# Editing a nanobody against a bacterial cupin type-2 domain-containing protein

Target sequence: MVIDWSKLPAVPGMRPGSVRRGICADQISAVQIEVAADAEFDGKTHWHEHEQILVVVSGFCKIVIDGQTMTARQGDLVFFPSKSRHAVIGTGPEGCVYYELFAPARPDQLPGWVGSSPLRFD

Starting nanobody: ELQLVESGGGLVQAGGSLTVSCAASGSSSRIVFMGWSRQAPGKERELVAEIMRPGITNYADTVKGRFTISRDNAKNTLYLQMNSLKPEDTAMYYCAALTLDLEEPKNHFYWGQGTQVTVSG

Backbone model:
């Protein structure tokens, strides 16, 4: 089946100026993140046991993984190992759109979740 | 559509054991997540145990080692075995399920009405 992001509910992303849409299956989940050019970034890293892949669809984003800063651009794929300390810390002048894939799945990112986030902070 | 009915709550002495169950019926959508949450008086609802397909489990730190979640797929029933119960485990226990519609890909959360567990002593 083909996912139509426009038919999924939009919720605020982790930061002001971002929007998240998500879908969750048995073993994997996916979110689309739209980041406005003026989105705010606090640089605060988090970690979780999920392995994560970020795919840049448009624009670019600045990322930190375990203290190393990098820029991911359209078409790049970024892998976040389990328990890595990471964050998206910036974007370009036109913002960005990226997908994030998680294994195991993250139902906590969907509207209607009641409970704590699996995100941990040091 | 999906109906979740909890049962098995009751009064139990500290150090005792209790099993609560949740029967799922209705909707033909795929269930991709089930879990148990609880809400104690004056507190926010918290997730205590979860089970994902294909049977990956996770527990809140406060119940780890004492509670066991399991699912009988044939009966479409979720269980929570609670051992070494403490007064702080007193709460309304809610069953939750997340479905995925395969014809129009979209998720929905469902909640039961809860079953009361009271731990005395």
């Amino acid at each position: 089946m083909v996912i139509d992001w426009s038919k999924l509910p939009a919720v605020p992303g982790m930061r002001p100026g971002s929007v998240r849409r998500g879908i969750c299956a048995d073993q994997i989940s996916a979110v689309q993140i739209e980041v406005a050019a003026d989105a705010e970034f606090d640089g605060k890293t988090h970690w979780h046991e999920h392995e994560q892949i970020l795919v840049v669809v448009s624009g670019f984003c600045k990322i930190v993984i375990d203290g190393q800063t990098m820029t991911a651009r359209q078409g790049d794929l970024v892998f976040f190992p389990s328990k890595s300390r990471h964050a998206v810390i910036g974007t370009g002048p036109e913002g960005c759109v990226y997908y994030e894939l998680f294994a195991p799945a993250r139902p906590d990112q969907l509207p209607g979740w009641v409970g704590s986030s699996p995100l941990r902070f040091d | 559509e999906l109906q979740l009915v909890e049962s098995g709550g009751g009064l139990v002495q500290a150090g005792g054991s209790l099993t609560v169950s949740c029967a799922a019926s209705g909707s033909s959508s795929r269930i991709v997540f089930m879990g148990w949450s609880r809400q104690a008086p004056g507190k926010e609802r918290e997730l205590v145990a979860e089970i994902m397909r294909p049977g990956i489990t996770n527990y809140a730190d406060t119940v780890k080692g004492r509670f066991t979640i399991s699912r009988d797929n044939a009966k479409n029933t979720l269980y929570l075995q609670m051992n070494s119960l403490k007064p702080e485990d007193t709460a309304m226990y809610y069953c939750a399920a997340l479905t995925l519609d395969l014809e129009e890909p979209k998720n929905h959360f469902y909640w039961g009405q809860g079953t009361q567990v009271t731990v005395s002593g």

The site on this bacterial cupin type-2 domain-containing protein consisted mostly of loops. It took in the target's N-terminal segment, a strand running through Ile23 and Cys24 into a loop at Ala25, Asp26 and Gln27, and a hydrophobic patch around Pro107, Leu110, Trp113 and Val114. All three nanobody CDRs and part of the framework met this surface. Residues are numbered sequentially along each chain, not by an antibody scheme.

All structures and binding outcomes here were predicted by a model, and none was measured.

## 1. Phenylalanine in place of Leu98

With phenylalanine in place of Leu98 in CDR3, the nanobody ranked worse than the starting design. The ring touched the same target residues as leucine: Cys24, Pro107 and Leu110. Elsewhere, contacts with the target's Asp26, Trp113 and Val114 were lost, while one with its Gly115 appeared. The extra bulk may have disturbed the surrounding fit.

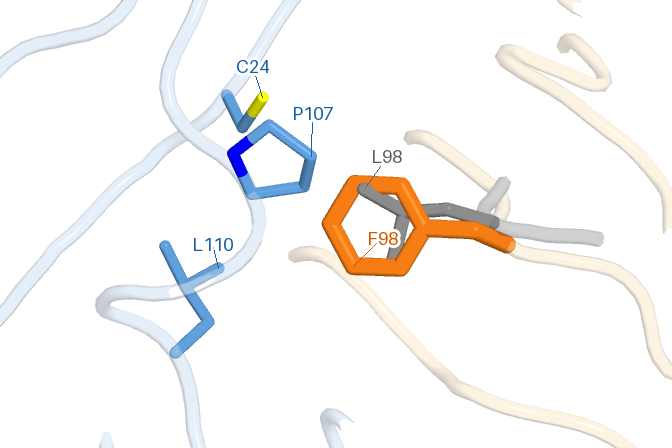
Phenylalanine (orange) in place of Leu98 (gray), with target Cys24, Pro107 and Leu110 (blue). Only one of the repeated predictions is pictured each time, with dashes for its possible hydrogen bonds; the text counts only contacts that most of the models share.

## 2. Valine in place of Leu100

Valine in place of Leu100 in CDR3 made binding less likely, by the model. Leucine had spanned the target's Met1, Ile23 and Ala25, whereas valine reached only Ile23. Both are hydrophobic, so the shorter reach was the probable cost.

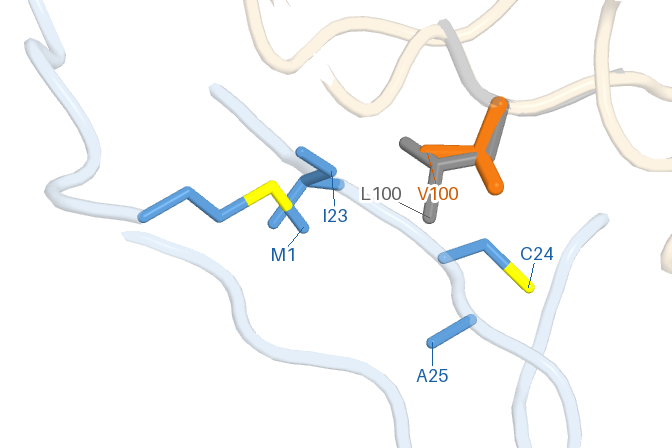
Valine in place of Leu100, with target Met1, Ile23, Cys24 and Ala25.

## 3. Aspartate in place of Asn107

Aspartate in place of Asn107 in CDR3 ranked far worse. Asparagine had hydrogen-bonded to the backbone of target Cys24 and rested against that residue, Ile23 and Leu110. The model could not place the variant with confidence. Aspartate has nearly the same shape but lacks the amide's hydrogen-bond donor and carries a charge, either of which could matter in this largely nonpolar spot.

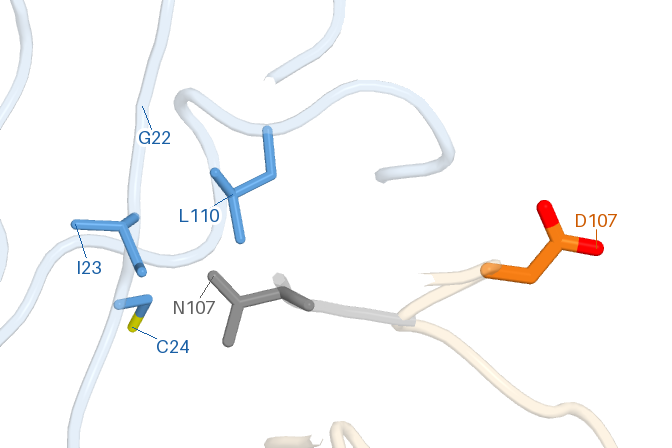
Aspartate in place of Asn107, overlaid on the earlier pose, with target Gly22, Ile23, Cys24 and Leu110.

## 4. Tyrosine in place of Leu102

Tyrosine in place of Leu102 in CDR3 left the ranking about the same. Either side chain lay against target Met1 alone, so the larger ring found no new partner. The starting nanobody remained the working design.

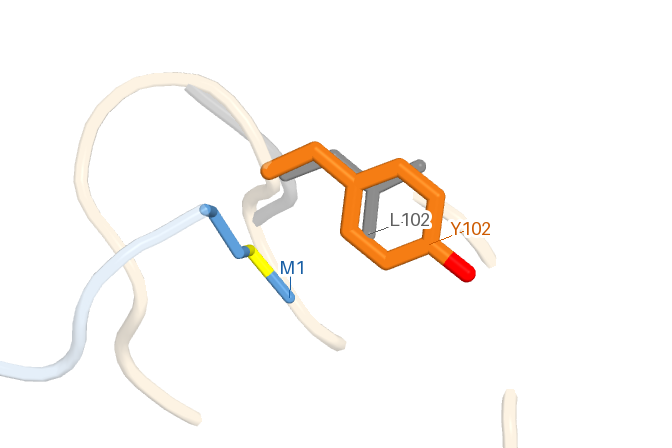
Tyrosine in place of Leu102, with target Met1.

## 5. Tyrosine in place of Ile56

Tyrosine in place of Ile56 in CDR2 ranked better and entered the working design. Isoleucine had made no consistent contact with the target. Tyrosine only grazed target Gln27, and the binder's nearby Pro54 gained a contact with target Asp26. The loop may have settled more favorably, though such small changes do not fully explain the gain.

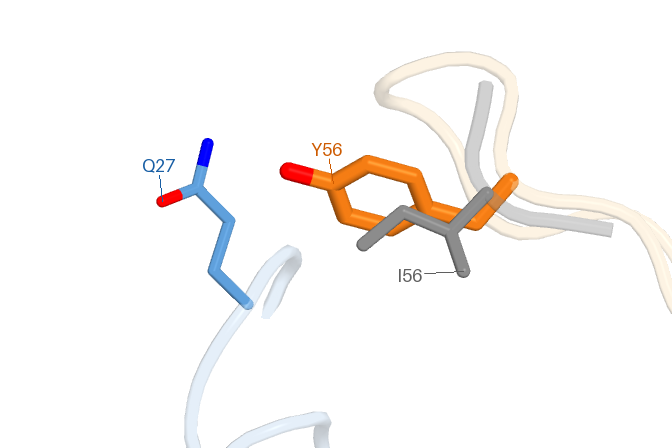
Tyrosine in place of Ile56, with target Gln27.

## 6. Asparagine in place of Phe109

With asparagine in place of Phe109 in CDR3, the variant ranked worse than the working design. Phenylalanine had covered the target's Pro107, Leu110, Gly112 and Trp113. The variant adopted a different pose, in which asparagine just brushed target Val114. A small polar amide was probably a poor substitute for a ring on this hydrophobic patch.

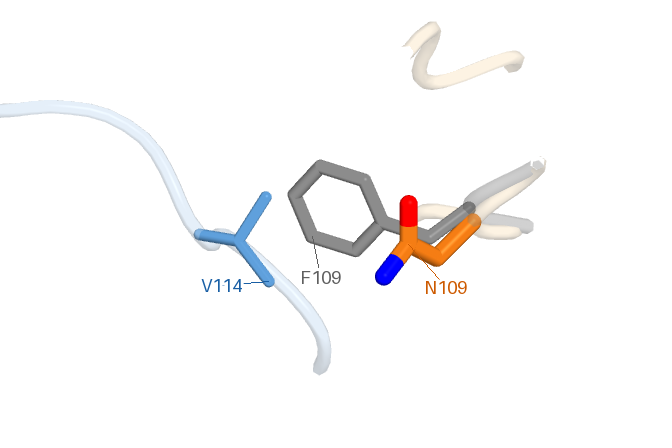
Asparagine in place of Phe109, with target Val114 and the earlier binder overlaid on the variant's pose.

## 7. Arginine in place of Lys106

Arginine in place of Lys106 in CDR3 made the nanobody more likely to bind, by the model, and was kept. Both residues lay against the target's Leu8 and Pro9, and the binder's Asn107 lost its contact with target Ile23. Arginine keeps the positive charge and offers a broader, flatter end for packing, but the contacts gave no clear reason for the improvement.

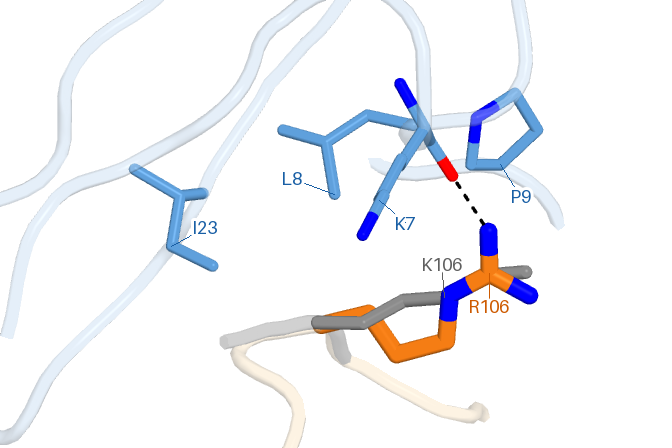
Arginine in place of Lys106, with target Lys7, Leu8, Pro9 and Ile23.

## 8. Arginine in place of Asn107

The variant with arginine in place of Asn107 ranked far worse. Asparagine had still been hydrogen-bonded to the target's Cys24 backbone and in contact with its Leu110, while arginine yielded no reliable pose. Together with step 3, this suggested that the position needed a compact, neutral amide, since neither a negative residue of the same size nor a long positive one could replace it.

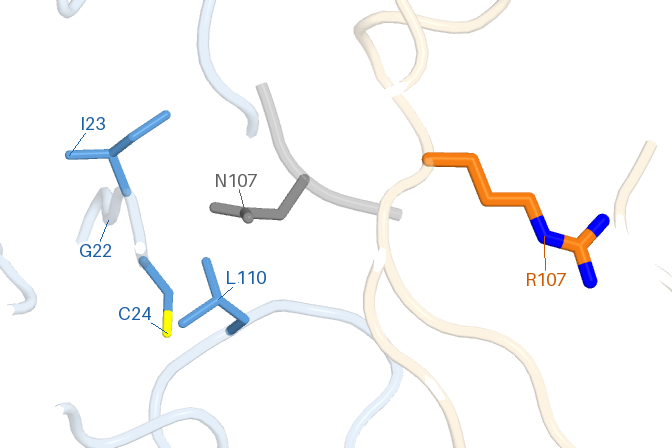
Arginine in place of Asn107, overlaid on the earlier pose, with target Gly22, Ile23, Cys24 and Leu110.

## 9. Tyrosine in place of Phe33

Tyrosine in place of Phe33 in CDR1 made little difference to the ranking and was not kept. The ring still sat against the target's Pro107 and Trp113, although the binder's Leu47 lost touch with that tryptophan. The added hydroxyl seemed tolerated but gained no hydrogen bond to the target.

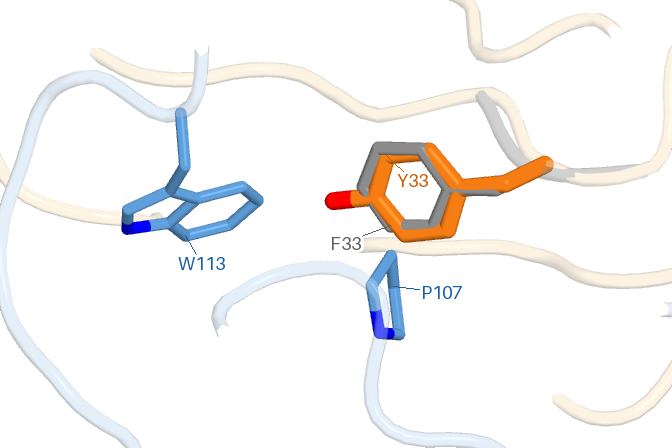
Tyrosine in place of Phe33, with target Pro107 and Trp113.

## 10. Tryptophan in place of Val32

Tryptophan in place of Val32 in CDR1 made binding far less likely, by the model. Valine had fitted against the target's Ala25 and Asp26, whereas tryptophan met its Pro107 in a shifted pose. The binder's Phe33, Arg45 and Leu47 lost their contacts with target Pro107, Val114 and Trp113 respectively, though binder Phe109 picked up target Val114. The indole was probably too large for the space valine had filled.

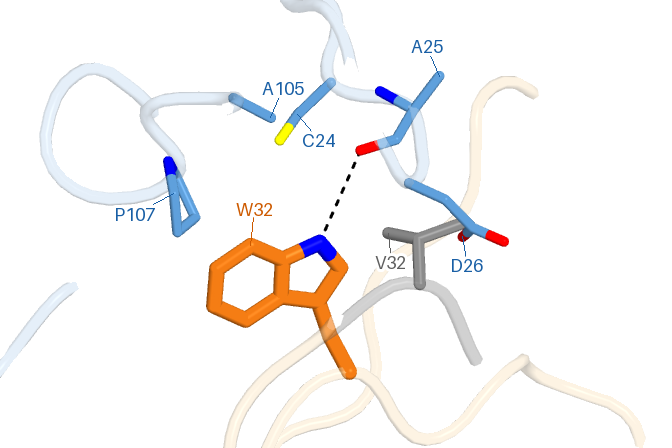
Tryptophan in place of Val32, with target Cys24, Ala25, Asp26, Ala105 and Pro107.

## 11. Tyrosine in place of Val32

Tyrosine in place of Val32 also ranked far worse than the working design. It kept valine's contacts with target Ala25 and Asp26, but the salt bridge from binder Arg30 to that aspartate disappeared. The binder's Leu47 and Pro54 also came away from target Trp113 and Gln27. Both aromatic edits thus suggested that bulk at this position disrupted other parts of the interface.

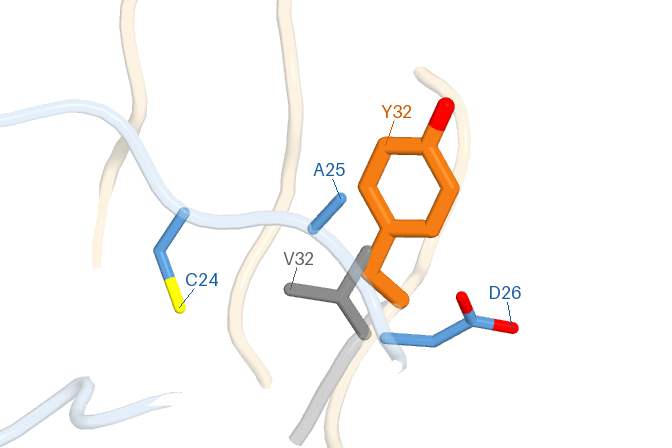
Tyrosine in place of Val32, with target Cys24, Ala25 and Asp26.

## 12. Asparagine in place of Pro105

With asparagine in place of Pro105 in CDR3, the ranking held roughly level. Proline had touched the target's Met1 and Ile3. Asparagine kept the first contact and exchanged the second for a hydrogen bond to the backbone of target Val2. The trade appeared to be even, and proline stayed.

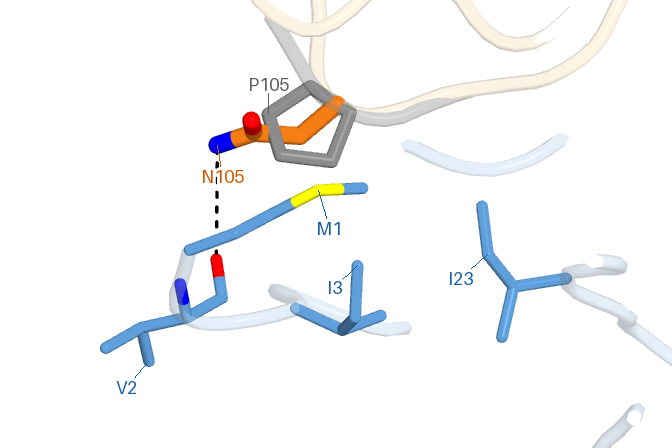
Asparagine in place of Pro105, with target Met1, Val2, Ile3 and Ile23.

## 13. Valine in place of Leu102

Valine in place of Leu102 left the nanobody about as likely to bind, by the model, and leucine was retained. The smaller side chain still reached target Met1. As tyrosine had behaved similarly in step 4, this contact seemed insensitive to size.

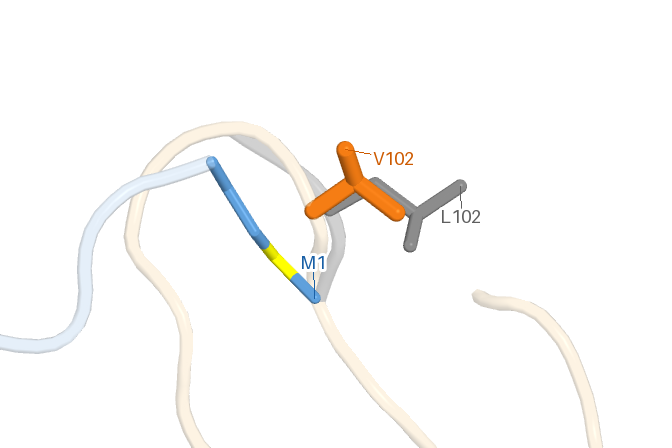
Valine in place of Leu102, with target Met1.

## 14. Serine in place of Pro54

Serine in place of Pro54 in CDR2 ranked better and was carried forward. It preserved proline's contact with target Gln27 and added a hydrogen bond to the backbone of target Asp26. The binder's Val32 also gained a contact with target Cys24. Unlike proline, serine can donate hydrogen bonds, and adding one while keeping the existing packing plausibly explained the gain.

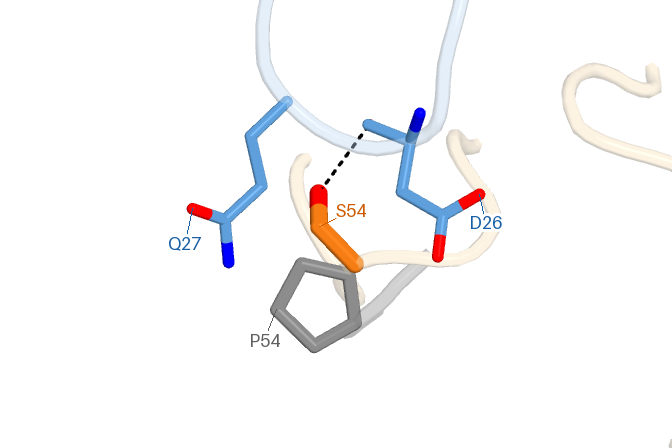
Serine in place of Pro54, with target Asp26 and Gln27.

## 15. Isoleucine in place of Leu98

Isoleucine in place of Leu98 ranked worse than the working design. On the target, it kept Leu110 and reached Trp113 but gave up Cys24 and Pro107. The binder's Val32 lost target Cys24, and its Arg45 lost both target Val114 and a backbone hydrogen bond to target Ser116. New contacts with the target's Asp26 and Gly115 evidently did not compensate. With step 1, this implied that leucine's shape mattered beyond its hydrophobicity.

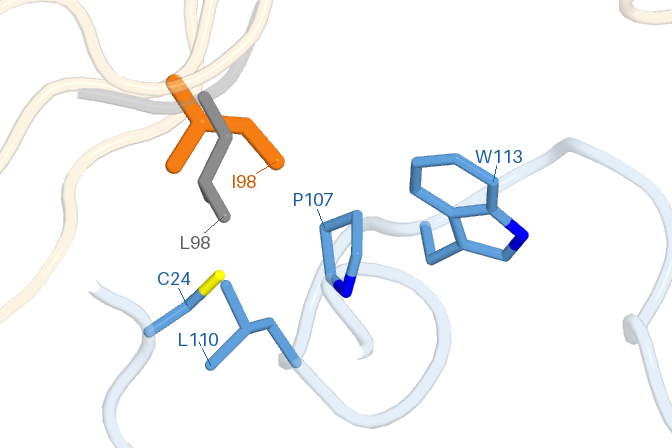
Isoleucine in place of Leu98, with target Cys24, Pro107, Leu110 and Trp113.

## The final design

The best design carried tyrosine in place of Ile56, arginine in place of Lys106 and serine in place of Pro54. It ranked far better than the start, and its interface was predicted with confidence. In that structure, binder Tyr56 rested on target Pro104, and binder Asp61 formed a salt bridge with target Arg120.

Final nanobody: ELQLVESGGGLVQAGGSLTVSCAASGSSSRIVFMGWSRQAPGKERELVAEIMRSGYTNYADTVKGRFTISRDNAKNTLYLQMNSLKPEDTAMYYCAALTLDLEEPRNHFYWGQGTQVTVSG

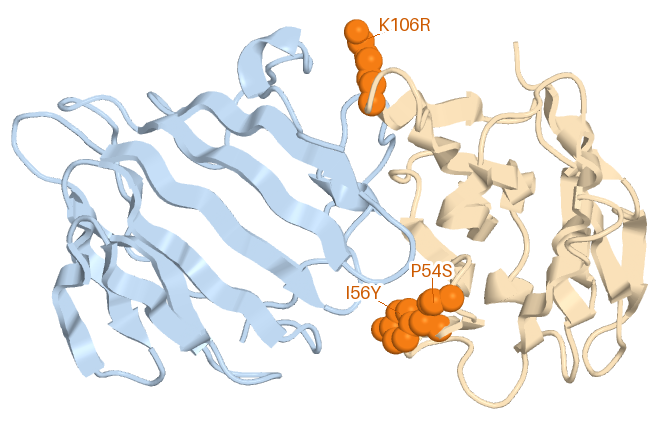
The whole final complex, with the target pale blue, the binder pale orange and side chains that differ from the start as orange spheres.

## What this target wants from a binder

The predictions favored a closely fitted CDR3 core. This meant leucine at 98 and an aromatic ring at 109 on the target's hydrophobic patch, leucine's reach at 100, and a neutral asparagine at 107 bonded to the target's Cys24 backbone. In CDR1 they favored a small side chain at 32, alongside an aromatic at 33 and Arg30 paired with target Asp26.

Around that core, the model preferred serine at binder position 54 for a hydrogen bond to the target backbone, tyrosine at 56 and arginine at 106. Positions 102 and 105 tolerated the alternatives tried. The binder edits to avoid, by these predictions, were large aromatics at 32 and charged residues at 107 above all, followed by a reshaped side chain at 98, a shorter one at 100 and a small polar one at 109.